Target, a bacterial phage tail assembly chaperone protein (E, or 41 or 14): MAYQIEVKQIKPFPVAEFEVTVSGKTQTTHIVSLEESYFKKLTEGRITAEKLVYLSFEFLLDREPNTSILKRFNLREINHYFPEYENEIVTMF

Starting binder, a nanobody: QVQLVETGGGSVQAGDSLTLSCAASERIDSFALLGWYRQVPGKEREPVAALFVRSGRTNYADSVEGRFTISRDNAKNTMYLRMSSLKPEDTAVYYCAAADSILASEEDVYWGQGTQVTVSS

This is the structural model for those sequences.
Amino acid sequence: MAYQIEVKQIKPFPVAEFEVTVSGKTQTTHIVSLEESYFKKLTEGRITAEKLVYLSFEFLLDREPNTSILKRFNLREINHYFPEYENEIVTMF
Amino acid sequence: QVQLVETGGGSVQAGDSLTLSCAASERIDSFALLGWYRQVPGKEREPVAALFVRSGRTNYADSVEGRFTISRDNAKNTMYLRMSSLKPEDTAVYYCAAADSILASEEDVYWGQGTQVTVSS
């Protein structure tokens, strides 16, 4: 299923927050928190925080429907549920 | 109020098989995530197996991969953990778990009361 993903930063670092709207069969909205230390560790400055959140939703939606994704979560939680996340996401930069 | 009840624990010998069952008070297919965790006294509870209900994906801890299988039976409202080739290090209290969404923090997960599995040499 094709999804449309829109990411908007709504709070700045050091704990940034992003509003993510996913449009598919059902539209869902998510609040994603991202700690600056995790962002820098993962990206090493190669991409923007908004792009990281966008790519992370592409990763999740390739695996799960948007209706299964928690409405509010910290980006670091993805690797706890999908151990391949940190290795795969860096290839998508 | 979601309630989860584990059964099937017990004492077995190394190399044996054992299947745990977890009955849910709500429809098992209404959750996004089903799972099994285990805890050895004095250690943190650790994930063992997960089933992503809508995609059918499963994940396992490295220590149990190839030996344990998570499954479910929607008609019986029950999830299972089939454990084969059991080792003494599998000795723990096993908890079933369920969540309405993926990526939930531990406090947003529904937990069973736990069932003891003991594996002797």
């Amino acid at each position: 299923m094709a999804y449309q993903i829109e990411v908007k930063q709504i709070k700045p670092f050091p704990v940034a927050e992003f509003e993510v709207t996913v449009s598919g069969k059902t539209q869902t909205t998510h609040i994603v928190s991202l700690e600056e230390s995790y962002f820098k560790k993962l990206t090493e400055g190669r991409i923007t925080a908004e792009k990281l959140v966008y790519l992370s939703f592409e990763f999740l939606l390739d695996r799960e429907p948007n209706t299964s994704i928690l409405k509010r979560f910290n980006l670091r939680e993805i690797n706890h549920y999908f151990p391949e996340y940190e290795n795969e996401i860096v290839t998508m930069f | 109020q979601v309630q989860l009840v584990e059964t099937g624990g017990g004492s077995v010998q190394a190399g044996d098989s054992l299947t745990l069952s977890c009955a849910a008070s709500e429809r098992i297919d209404s959750f996004a995530l089903l799972g099994w965790y285990r805890q050895v006294p004095g250690k943190e509870r650790e994930p063992v197996a997960a089933l992503f209900v809508r995609s059918g994906r499963t994940n396992y801890a490295d220590s149990v991969e190839g030996r344990f299988t998570i499954s479910r039976d929607n008609a019986k409202n029950t999830m299972y953990l089939r454990m084969s080739s059991l080792k003494p290090e599998d000795t723990a209290v096993y908890y079933c778990a369920a969540a309405d969404s993926i990526l939930a923090s531990e406090e947003d997960v529904y937990w069973g009361q736990g069932t003891q599995v003991t594996v002797s040499s």

The site combines helical target residues (L60, D62, R63, T67, S68, E77, I78, Y81), loop residues (E64, P65, I69, L70, F82, P83) and F73 on a strand. Numbering runs sequentially along each chain, without an antibody scheme. All structures and binding changes here come from a model's prediction of each variant's interface, not from measurement. Each round tests one substitution against the working design, the best so far.

## Round 1: F52N

With F52N in CDR2, predicted affinity falls sharply. The binder's F52 rests against target E64, Y81 and F82, whereas the asparagine variant cannot be placed reliably. A small polar amide is probably a poor partner for the aromatic rings.

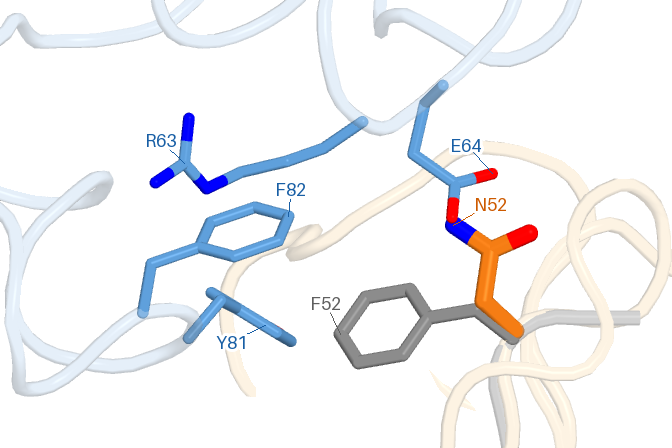
F52N laid onto the earlier pose, with the old side chain gray, the new one orange and target R63, E64, Y81 and F82 blue. Each close-up shows one of several predicted models, with close polar atoms joined by dashes; the text follows the consensus of the predictions, so the two can differ.

## Round 2: F52S

F52S ranks far worse, and its binding position is uncertain. Serine keeps little of phenylalanine's nonpolar surface, which would likely leave target Y81 and F82 poorly covered.

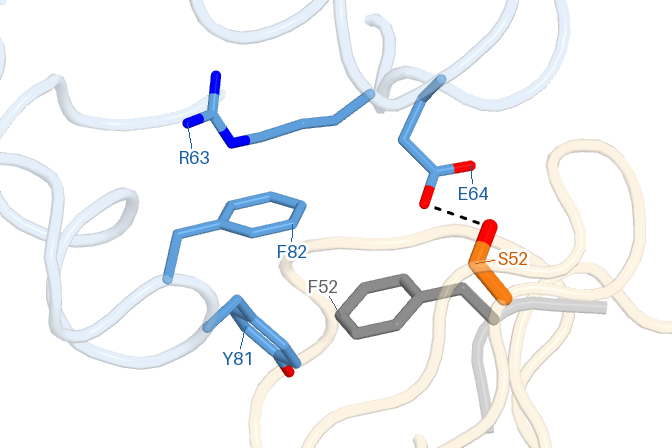
F52S with target R63, E64, Y81 and F82.

## Round 3: L33N

In CDR1, L33N has a strongly negative predicted effect. Leucine lies against target Y81, and with asparagine the model finds no dependable arrangement. The two side chains are similar in size, so polarity is the likelier problem.

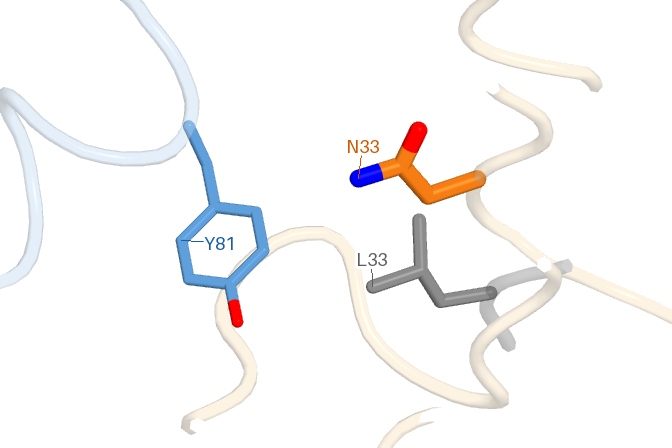
L33N beside target Y81.

## Round 4: S55D

The modelled interface deteriorates badly with S55D in CDR2. The serine hydrogen-bonds to target E64, while the variant has no trustworthy pose. Aspartate adds bulk and a negative charge beside that glutamate, and either could be costly.

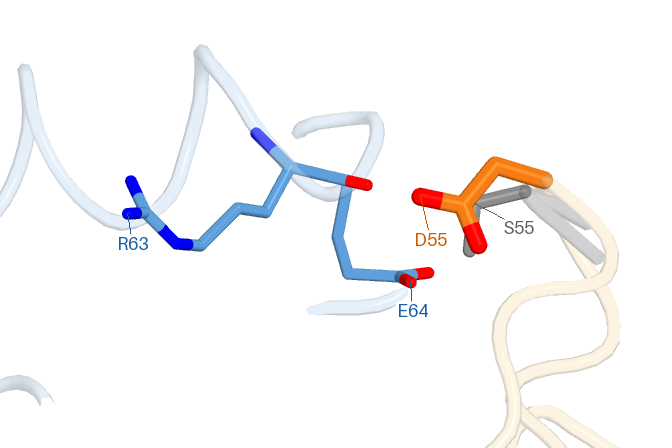
S55D laid onto the earlier pose, with target R63 and E64.

## Round 5: L103I

L103I, in CDR3, ranks far worse. The leucine nestles among target L60, F73, I78 and Y81, but its isomer leaves the docking unresolved. Isoleucine is just as hydrophobic and branches nearer the backbone, suggesting that this pocket selects for shape.

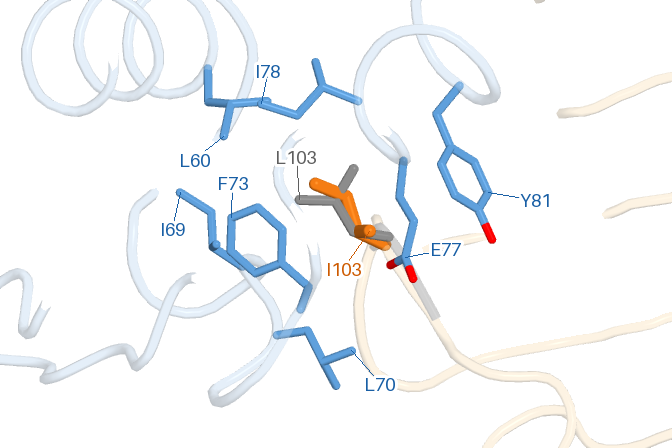
L103I among target L60, I69, L70, F73, E77, I78 and Y81.

## Round 6: F52R

Predicted affinity drops steeply for F52R, with no reliable structure of the complex. Arginine might seem a match for target E64, but it would also put a charge where phenylalanine meets Y81 and F82. Size without nonpolar character appears insufficient.

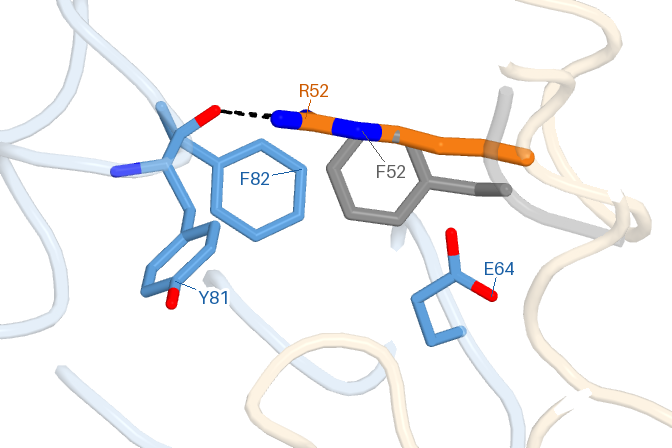
F52R with target E64, Y81 and F82.

## Round 7: I102M

For I102M in CDR3, the predicted effect is strongly negative. Isoleucine contacts target E64, I69 and F82, while its backbone hydrogen-bonds to the backbones of S68 and L70. The methionine variant is not placed with confidence. A longer, more flexible side chain may support that close pairing poorly.

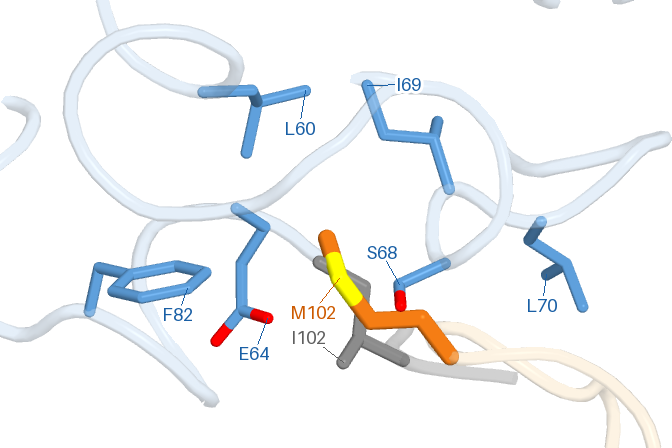
I102M among target L60, E64, S68, I69, L70 and F82.

## Round 8: L33Q

L33Q ranks far below the working design, and its pose is doubtful. Glutamine reaches further than asparagine but is also polar. Together, the two results suggest that target Y81 favors a hydrophobic neighbor here.

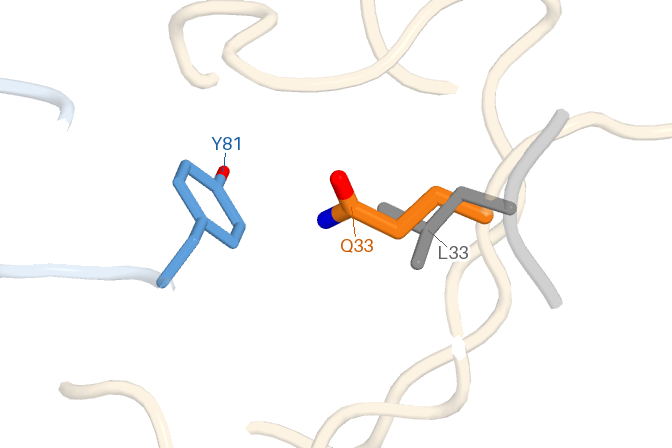
L33Q beside target Y81.

## Round 9: I102T

With I102T, the modelled interface deteriorates severely and no dependable binding mode emerges. Threonine keeps isoleucine's branching but offers less nonpolar surface to target I69 and F82. Taken with methionine, this implies that both shape and hydrophobicity matter.

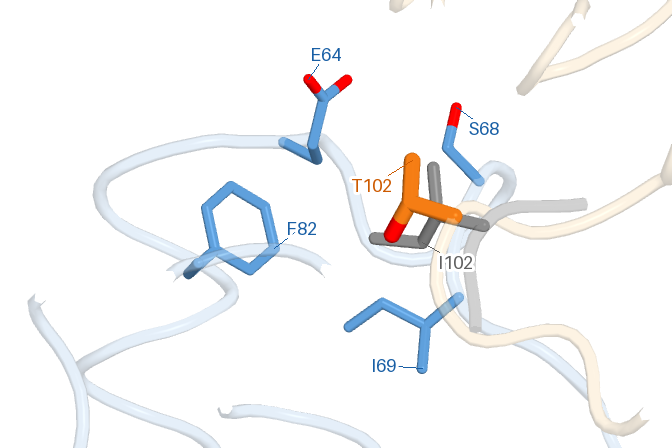
I102T with target E64, S68, I69 and F82.

## Round 10: F52M

F52M ranks worse, though less drastically than the polar replacements. Methionine still meets target E64, Y81 and F82, and the binder's R57 shifts its packing from R63 to F82. A flexible hydrophobic chain seems to be a partial substitute for the flat ring.

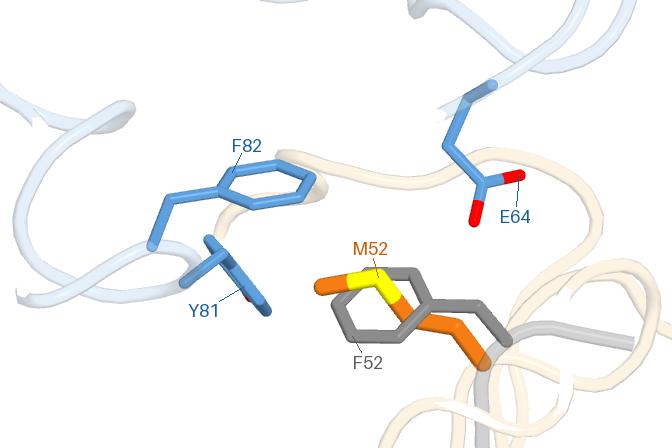
F52M with target E64, Y81 and F82.

## Round 11: R57A

Predicted affinity falls a long way with R57A in CDR2. Arginine lies along target R63, despite their like charges, and forms a salt bridge with E84. Alanine can supply neither interaction, and the pose becomes uncertain. This round cannot tell us which loss matters more.

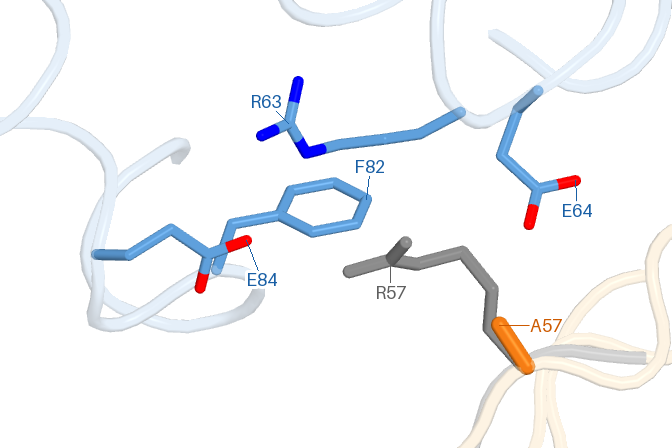
R57A with target R63, E64, F82 and E84.

## Round 12: S55G

With S55G, predicted affinity rises. The serine's hydrogen bond to target E64 gives way to one from the glycine backbone. Having no side chain may let the loop settle more comfortably against the glutamate. The working design now carries S55G.

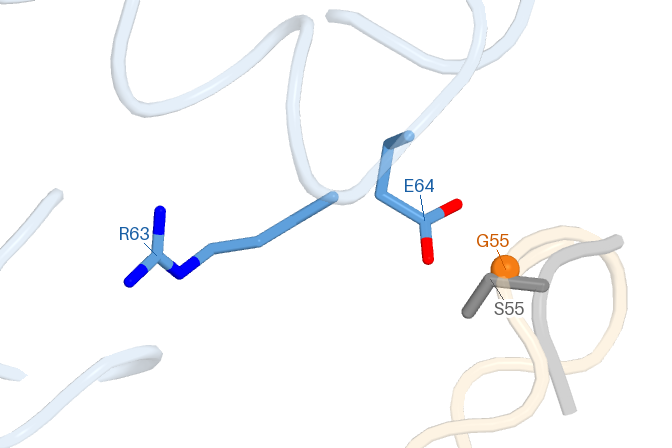
S55G beside target R63 and E64.

## Round 13: S101H

Adding S101H in CDR3 improves the modelled interface. Serine touches target L70, while histidine extends the contact to S68 and I69. Its ring plausibly covers more of this stretch while remaining polar. S101H joins S55G in the working design.

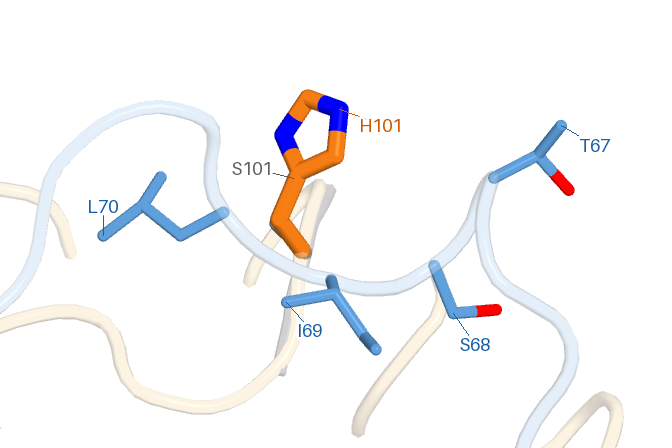
S101H with target T67, S68, I69 and L70.

## Round 14: G55I

G55I ranks far worse than the working design. Glycine's backbone hydrogen bond to target E64 disappears, and isoleucine only grazes R63 and E64. The binder's F52 also loses E64, while R57 leaves R63 for F82 and a salt bridge with E84. Bulk at position 55 appears to displace the loop, so glycine stays.

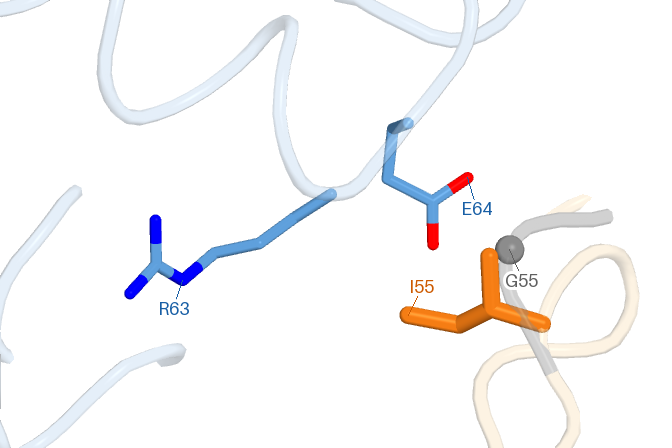
G55I beside target R63 and E64.

## Round 15: V109F

The predicted effect of V109F, in CDR3, is positive. Valine has no consistent contact with the target, and phenylalanine merely brushes Y81. However, the binder's I102 now leans on Y81, and L103 gains a backbone hydrogen bond to it. The benefit may therefore be indirect, through the positioning of CDR3. V109F is carried forward.

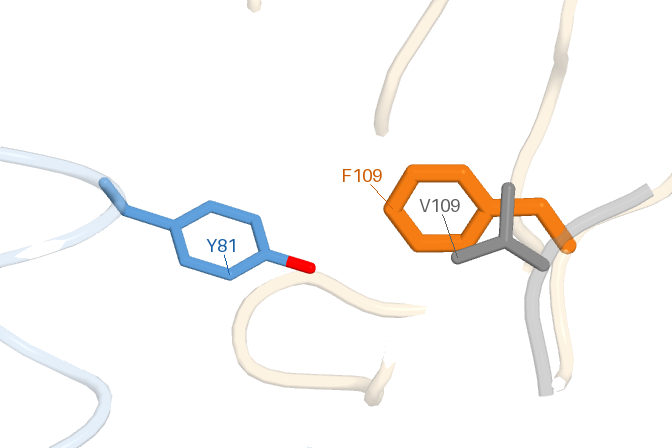
V109F near target Y81.

## Round 16: H101I

Predicted affinity falls sharply with H101I. Histidine lies against target S68, I69 and L70, but the isoleucine variant has no reliable placement. Since serine and histidine are both accommodated, a branched, wholly nonpolar side chain may be the wrong fit here. The working design keeps H101.

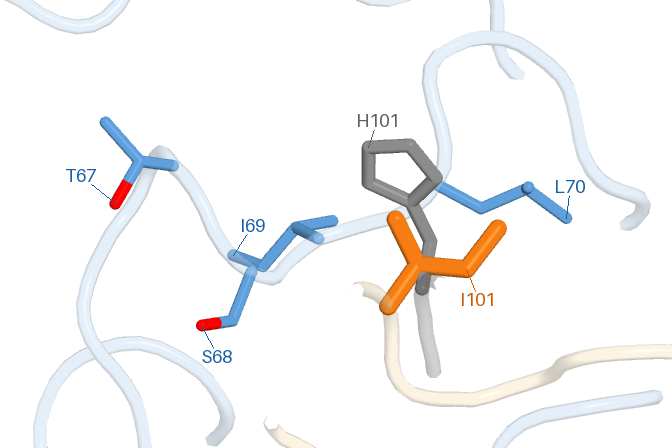
H101I with target T67, S68, I69 and L70.

## The final design

The best design combines S55G, S101H and V109F. It ranks far better than the start, and its interface is predicted with confidence.

Final sequence: QVQLVETGGGSVQAGDSLTLSCAASERIDSFALLGWYRQVPGKEREPVAALFVRGGRTNYADSVEGRFTISRDNAKNTMYLRMSSLKPEDTAVYYCAAADHILASEEDFYWGQGTQVTVSS

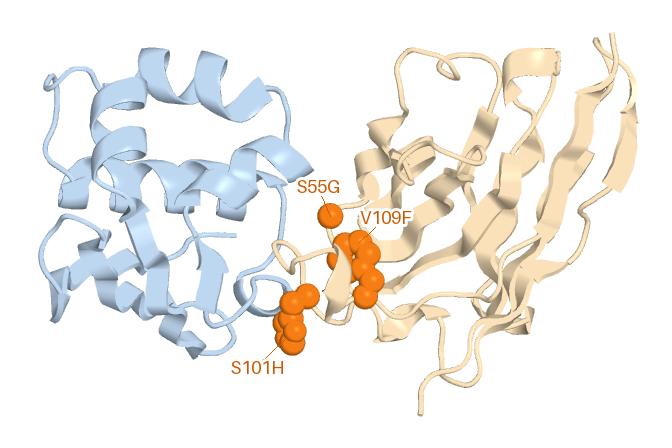
The whole final complex, with the target pale blue, the binder pale orange and the side chains that differ from the start as orange spheres.

## What this target wants

The predictions favor a closely fitted hydrophobic core around target Y81 and F82. On the binder, that means leucine at 33, an aromatic ring at 52, isoleucine at 102, and leucine at 103 to fill the pocket lined by target L60, F73 and I78. Hydrogen bonds frame this core: binder I102 pairs with the backbone of target S68 and L70, binder R54 bonds to S68, and binder N59, L103 and A104 bond to Y81.

At the edges, the model prefers glycine at 55 beside target E64, arginine over alanine at 57, and histidine at 101 along target S68 to L70. Phenylalanine at 109 also helps, probably by supporting CDR3.

The predictions argue against polar side chains at 33, 52 and 102, bulk or negative charge at 55, and isoleucine at 101. Even conservative hydrophobic swaps at 52, 102 and 103 lower predicted affinity, so side-chain shape needs as much attention as chemistry.